# Fitting a nanobody to an aromatic, charged surface

How does a binder cover aromatic rings without stranding the charges beside them? Rings favor greasy neighbors, while charged groups need water or a polar partner. Our site, on a peptidase M28 domain-containing protein from Lachnospiraceae, mixes both across strands and loops.

The target: MVSREKIHKLLDLVLDIRDLGESVGDFPYVAIDFSNYGFPIYFRGSKGGFHDDYDYSDPIRNDRGADCAIEFAEDLFKIAKEKVGDAHGRA

The starting nanobody: QVQLVESGGGLVQPGGSLRLSCVASGFTVYNNDINWFRQAPGKEREFVAGVEGRSGNTYYADSVKGRFTVSRDDAKNTVYLQMNSLKPEDTGVYYCKRKDIYTGETLWGQGTQVTVSS

Modelled complex:
Amino acid sequence: MVSREKIHKLLDLVLDIRDLGESVGDFPYVAIDFSNYGFPIYFRGSKGGFHDDYDYSDPIRNDRGADCAIEFAEDLFKIAKEKVGDAHGRA
Amino acid sequence: QVQLVESGGGLVQPGGSLRLSCVASGFTVYNNDINWFRQAPGKEREFVAGVEGRSGNTYYADSVKGRFTVSRDDAKNTVYLQMNSLKPEDTGVYYCKRKDIYTGETLWGQGTQVTVSS
């Protein structure tokens, strides 16, 4: 079973990345998918954007999987922040 | 067993239109990101347009926005690329690529040639 607290943290990270940017060239891509029909939460992302292969693609089945997903999302958020800073600071 | 087959390419005059098809076998387009790329001679393969698995959200390279439309027909297990207002710089081999949204597995099609020339 996956901790509700960890899922909330993961969703906050996904929302934070979304708030920084979307659909912009090589901007980092993140997606999460789940339902009430008992299949696992699916989490995936790409540092190089939607058109690149995923750097992370894994079902979240337990707290260990959630921790791994959170770590990746934290790295992705850092990359997204750098891209916003680059776009803002570079002409 | 698992494959993507592009079709619909050809020779067209500038300003013309073409519709490319990407037919999937062995997996559903619904559960995959399906992207169109193109490659001109001597150049690297570049992203053109794509559809996100499940959601059906679409994304476009800046160079084709407003001219190209990608769409997904789940019943026919096919992704289309409608290309309007074609320009010589759109010339190249067009490939579709799948990314399985659950496993991350990828697959390229064989490509279809598009030539825009007077």

All structures and binding effects here come from prediction, not laboratory measurement. Numbering runs sequentially along each chain, and residues are the binder's unless marked as the target's. Each candidate is built on, and compared with, the best design so far, the template.

## CDR1, CDR2 and the target's rings

Asp33, Asn35 and Glu52 all rest against target Phe50; Asp33 also hydrogen-bonds to target Tyr54, and Glu52 to target Tyr29. Can you tell me whether tyrosine, glycine and proline in their respective places improve affinity? No, predicted affinity drops sharply. No reliable pose emerges, perhaps because two hydrogen-bonding carboxylates go at once.

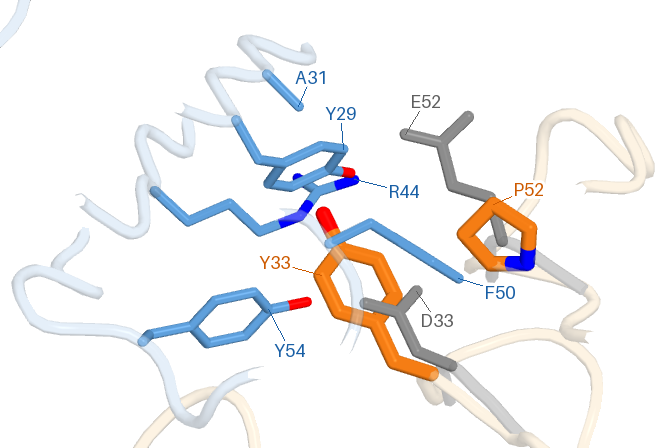
Tyrosine at 33 and proline at 52, overlaid on the template's pose near target Tyr29, Phe50 and Tyr54, with old side chains gray, new ones orange and target residues blue. Only one of the repeated predictions is pictured each time, with dashes for its possible hydrogen bonds; the text goes by what most predictions agree on, which may be fewer bonds.

Arg54 forms a salt bridge with target Asp33, and Ile101 lies against target Arg44. Does proline in place of Arg54, with tyrosine for Ile101, asparagine for Asp33 and isoleucine for Asn35, make a weaker binder? Yes, weaker in the prediction. The pose is uncertain, and no single replacement can be blamed.

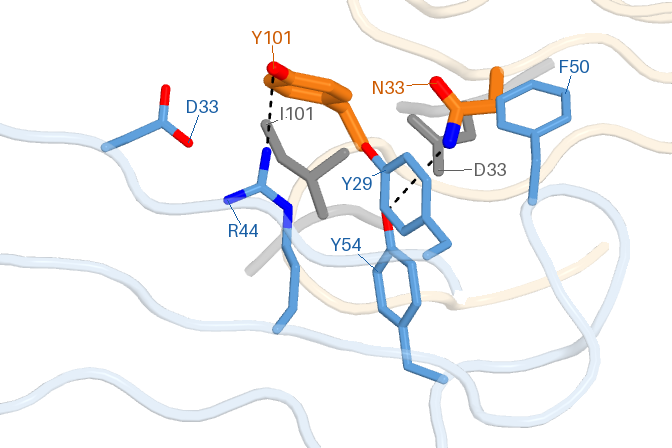
Tyrosine at 101 and asparagine at 33, near target Arg44, Phe50 and Tyr54.

Would histidine in place of Glu52, the partner of target Tyr29, tighten or loosen the grip, alongside alanine for Gly104, which grazes target Tyr54 and Ser57? Loosen it greatly, the model says, offering no dependable pose. Histidine may be a poor substitute for a carboxylate accepting tyrosine's hydrogen bond.

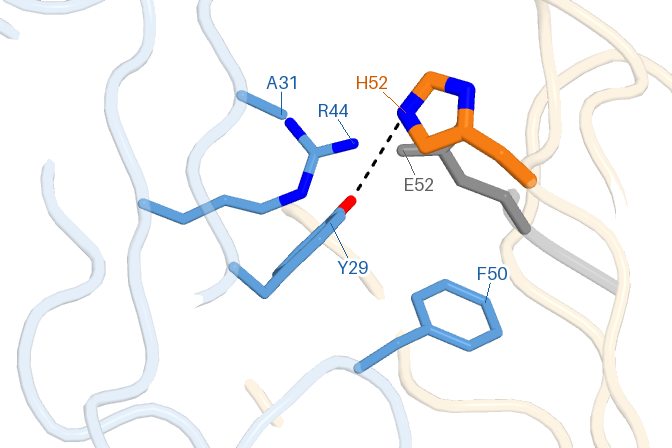
Histidine at 52, near target Tyr29 and Phe50.

## CDR3 and the target's strands

Lys99 hydrogen-bonds to the backbone of target Phe50 and Asp52, and Tyr102 leans on target Tyr42. Take asparagine in place of Lys99, arginine for Tyr102, alanine for the salt-bridging Arg54 and leucine for Ile101, beside target Arg44. Would skipping this candidate mean missing a better binder? No, predicted binding declines steeply. The pose is unresolved; asparagine is probably too short for lysine's bonds.

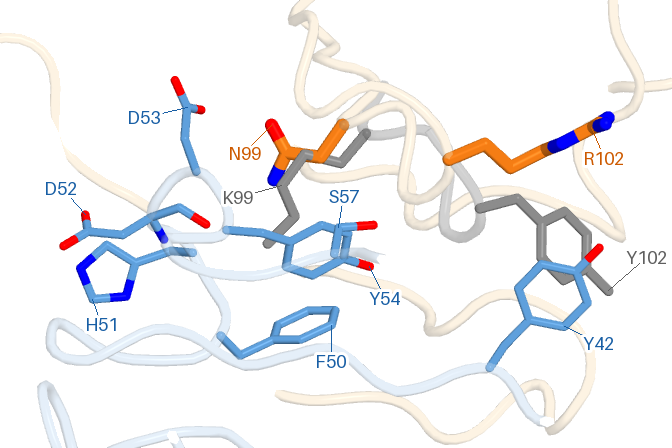
Asparagine at 99 and arginine at 102, overlaid on the template's pose near target Tyr42, Phe50 and Asp52.

Now put phenylalanine in place of Ile101 and proline for Tyr102, the contacts to target Arg44 and Tyr42. Add glycine for Arg54, partner of target Asp33, and alanine for Gly53, which brushes target Arg44. Does this candidate bind more tightly than the template? No, far less tightly, by prediction. Without a trustworthy pose, distorted loops are only a guess.

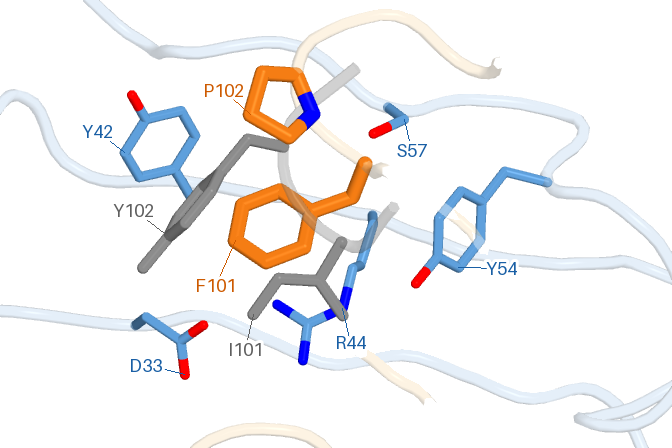
Phenylalanine at 101 and proline at 102, near target Tyr42 and Arg44.

Gly50 and Val51 scarcely reach target Phe50. Would leucine and alanine in their places make the binder better, together with leucine for Ile101 and arginine for Tyr102? Probably not; it looks much worse, with no settled pose. Arginine at 102 may be unwelcome so near target Arg44, though it never appears alone.

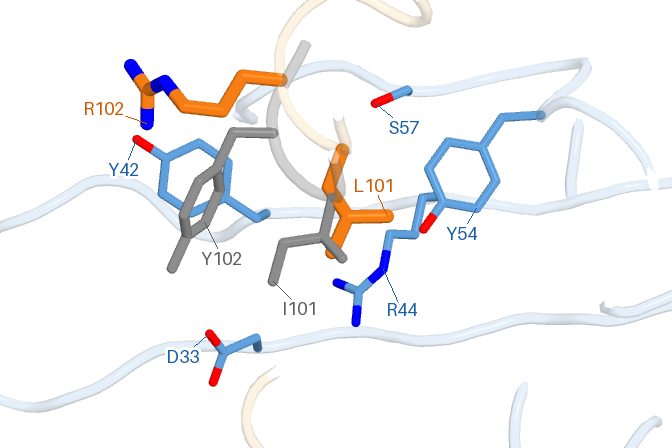
Leucine at 101 and arginine at 102, overlaid on the template's pose near target Tyr42 and Arg44.

Can you say whether affinity improves with tyrosine in place of Ile101, against target Arg44, and lysine for the lightly touching Gly104? No, computed affinity falls a long way, and the pose is doubtful. Both replacements add bulk where CDR3 may have little room.

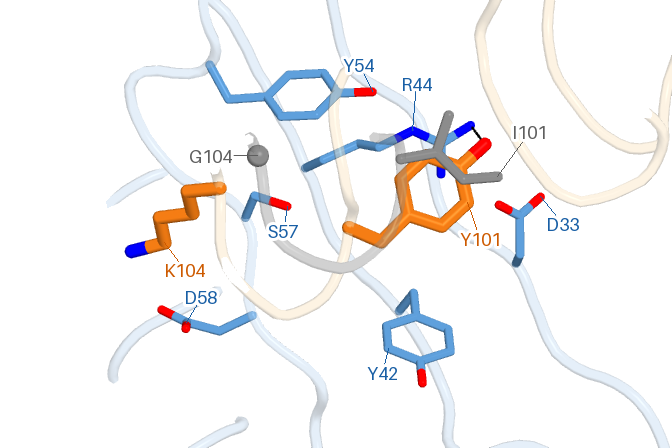
Tyrosine at 101 and lysine at 104, near target Arg44, Tyr54 and Ser57.

Does leucine in place of Arg54, with threonine for Tyr102, weaken binding, given their contacts with target Asp33 and Tyr42? No, predicted binding is stronger, and this becomes the template. Leu54 packs against both target residues, Thr102 meets target Tyr42 and Pro59, and Ile101's backbone gains a hydrogen bond to target Ser57. A closer fit may outweigh the lost salt bridge.

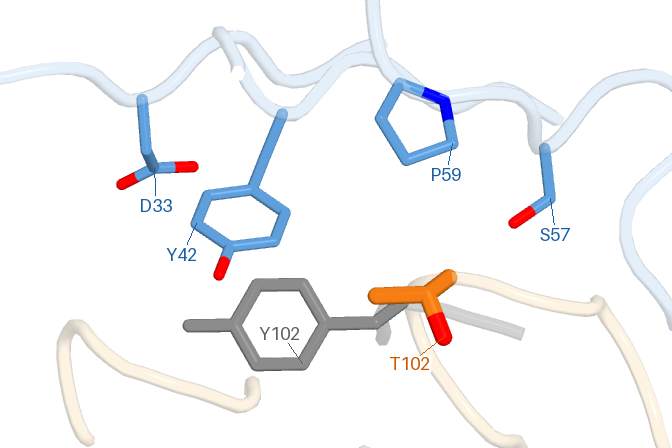
Threonine at 102, near target Tyr42 and Pro59.

## Around target Phe50 and Tyr42

Would lysine in place of Asp33, bonded to target Tyr54, tighten or loosen the grip, alongside leucine for Thr103, which skims target Ser57? Loosen it considerably, we predict, with no credible pose. Reversing the charge probably spoils a position that suits an acid.

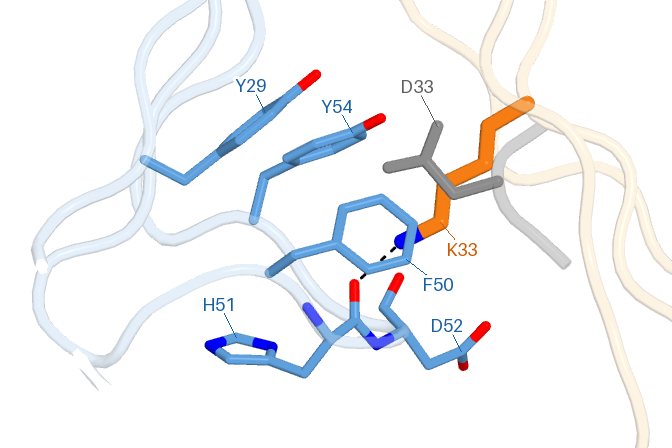
Lysine at 33, near target Phe50 and Tyr54.

Consider valine in place of Asp33, aspartate for Asn35, serine for Val51 and isoleucine for Glu52, all neighbors of target Phe50. Would passing over this candidate cost us a better binder? No, modelled binding is far poorer and the pose unclear. Valine and isoleucine cannot supply the side-chain hydrogen bonds to target Tyr54 and Tyr29, a plausible cause.

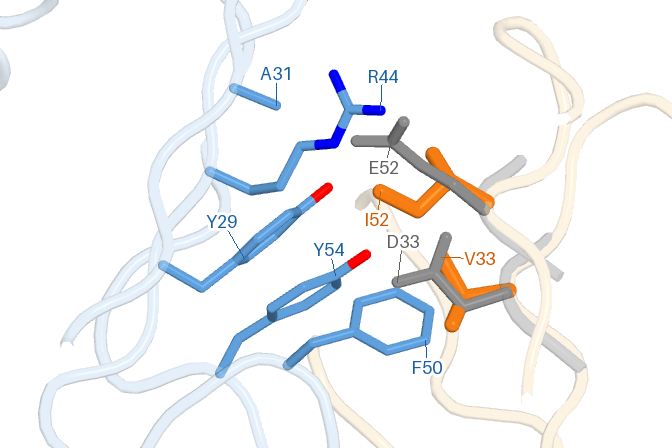
Valine at 33 and isoleucine at 52, overlaid on the template's pose near target Tyr29, Phe50 and Tyr54.

Asn31 has no steady contact, while Asn35 touches target Phe50, Gly53 brushes target Arg44, and Thr102 meets target Tyr42 and Pro59. With tyrosine, glutamine, alanine and valine in their respective places, is binding tighter? Yes, tighter in the model, and all four carry forward. Tyr31 packs against target Tyr42, and the longer Gln35 hydrogen-bonds to target Phe50's backbone, while Ala53 and Val102 keep the old contacts. Either new interaction could contribute.

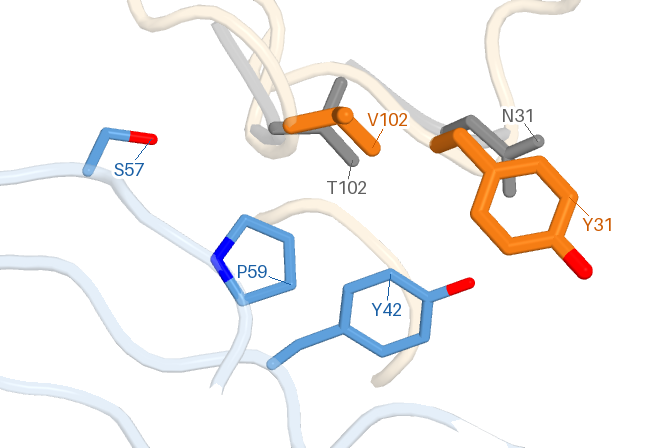
Valine at 102 and tyrosine at 31, near target Tyr42 and Pro59.

Would methionine in place of Gly50, barely reaching target Phe50, make the binder better, along with isoleucine for Val29 and aspartate for Asn32, neither in steady contact? Probably yes, the prediction says, so the template takes all three. Met50 lies against target Tyr29 and Phe50, perhaps filling a gap, while Ile29 and Asp32 still make no steady contact. Asp33, Gln35 and Glu52 lose some ring packing, but Asp33 gains a salt bridge to target Arg44, and Tyr31 a hydrogen bond to target Tyr42.

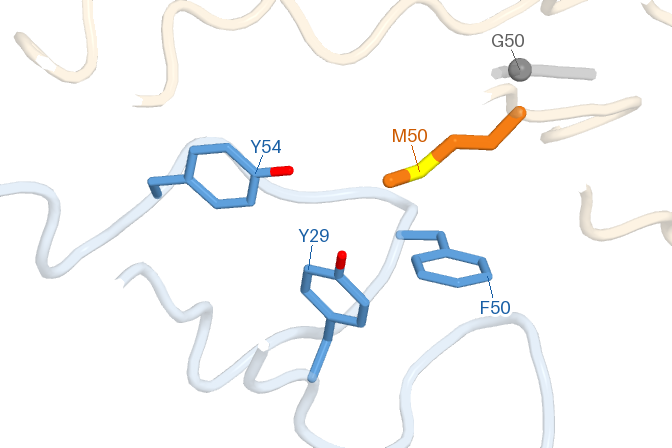
Methionine at 50, near target Tyr29 and Phe50.

## The charged side chains

Take tyrosine in place of Asp33 and isoleucine for Glu52, the partners of target Arg44 and Tyr29. Add asparagine for Leu54, against target Asp33 and Tyr42, and tyrosine for Gly104, near target Ser57. Can you tell me whether affinity improves? No, predicted affinity plunges. No convincing pose appears, and losing both acids is again a likely reason.

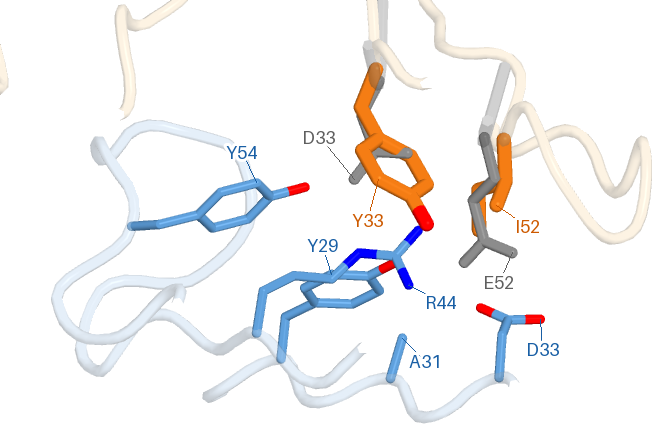
Tyrosine at 33 and isoleucine at 52, overlaid on the template's pose near target Tyr29, Arg44 and Tyr54.

Does arginine in place of the salt-bridging Asp33 weaken binding, with leucine for Lys99, bonded to target Asp52's backbone, and isoleucine for Thr103, skimming target Ser57? Yes, it is expected to be much weaker, with no firm pose. Arginine would plausibly repel target Arg44, and leucine cannot make lysine's hydrogen bond.

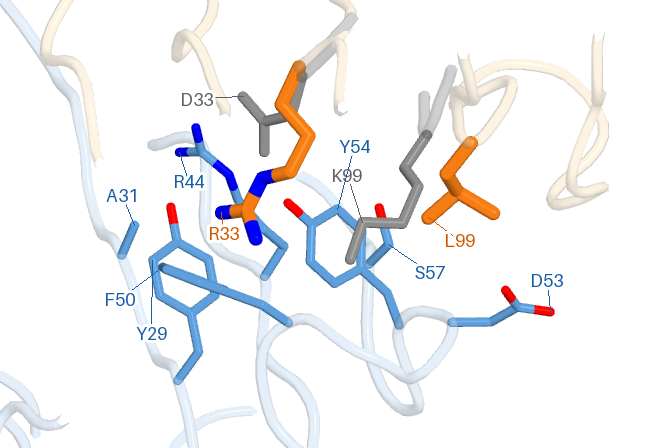
Arginine at 33 and leucine at 99, overlaid on the template's pose near target Arg44, Asp53 and Tyr54.

## The packing side chains

Leu54 sits against target Asp33 and Tyr42, and Tyr59 against target Phe50. Would tryptophan in place of each tighten or loosen the grip? Loosen it markedly, by prediction. Both tryptophans keep those partners, but hydrogen bonds vanish from Tyr31 to target Tyr42 and from Phe47's backbone to target His51. The larger rings may nudge the binder out of position.

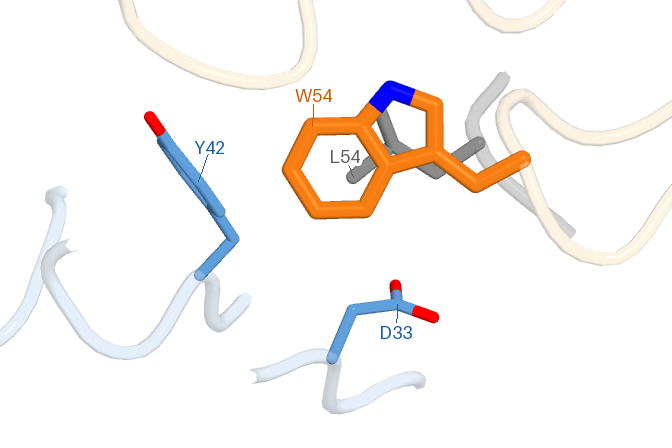
Tryptophan at 54, near target Asp33 and Tyr42.

Consider methionine in place of Leu54 and isoleucine for Val102, both touching target Tyr42, plus alanine for Thr106, against target Asp53. Would setting this aside mean missing a better binder? No, computed binding declines badly. Met54 and Ile102 keep their partners, but Ala106 hardly reaches target Asp53. The same two hydrogen bonds disappear, as does one from Asp100's backbone to target Ser57, suggesting that the fit is sensitive to shape.

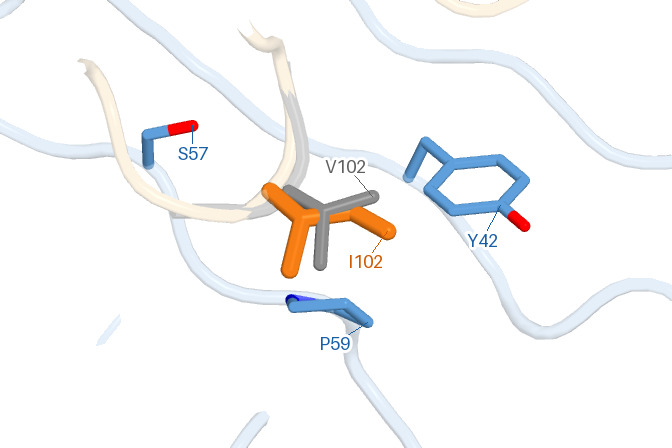
Isoleucine at 102, near target Tyr42 and Pro59.

Gln35 bonds to target Phe50's backbone, and Met50 covers target Tyr29 and Phe50. With asparagine in place of Gln35 and glycine for Met50, both starting residues, is binding tighter? No, far less tight in the model. Asn35 bonds to the backbone of target Phe50 and His51, and Asp33 and Glu52 regain ring contacts, but the backbone bonds of Phe47 and Asp100 go. Gly50 barely meets the target, so lost methionine packing may matter, though the two replacements cannot be separated.

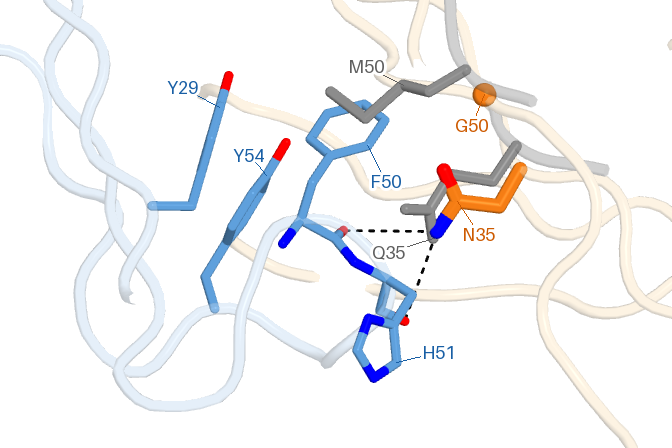
Asparagine at 35 and glycine at 50, near target Tyr29, Phe50 and His51.

## The whole interface

The best design is the template that acquired Ile29, Asp32 and Met50, with a confidently modelled interface and far better predicted binding than the start.

Its sequence: QVQLVESGGGLVQPGGSLRLSCVASGFTIYYDDIQWFRQAPGKEREFVAMVEALSGNTYYADSVKGRFTVSRDDAKNTVYLQMNSLKPEDTGVYYCKRKDIVTGETLWGQGTQVTVSS

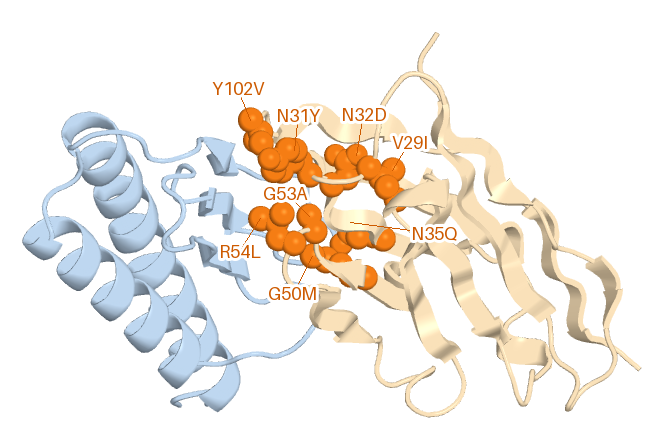
The final complex, with the target pale blue, the binder pale orange and side chains that differ from the start as orange spheres.

So what does this target want? The predictions favor acids at 33, facing target Arg44 and Tyr54, and at 52, facing target Tyr29. They favor keeping Lys97 paired with target Asp53, and Lys99 and Gln35 bonded to the target's backbone.

Around those polar contacts, they favor fitted packing: Met50, Tyr59 and framework Phe37 and Phe47 around target Phe50 and His51, and Tyr31, Leu54, Ile101 and Val102 around target Tyr42.

Since replacements always came in groups, the cautions are inferences. The predictions argue against removing either acid, putting a positive charge at 33 or 102, shortening Lys99, or adding bulk at 54, 101, 103 or 104.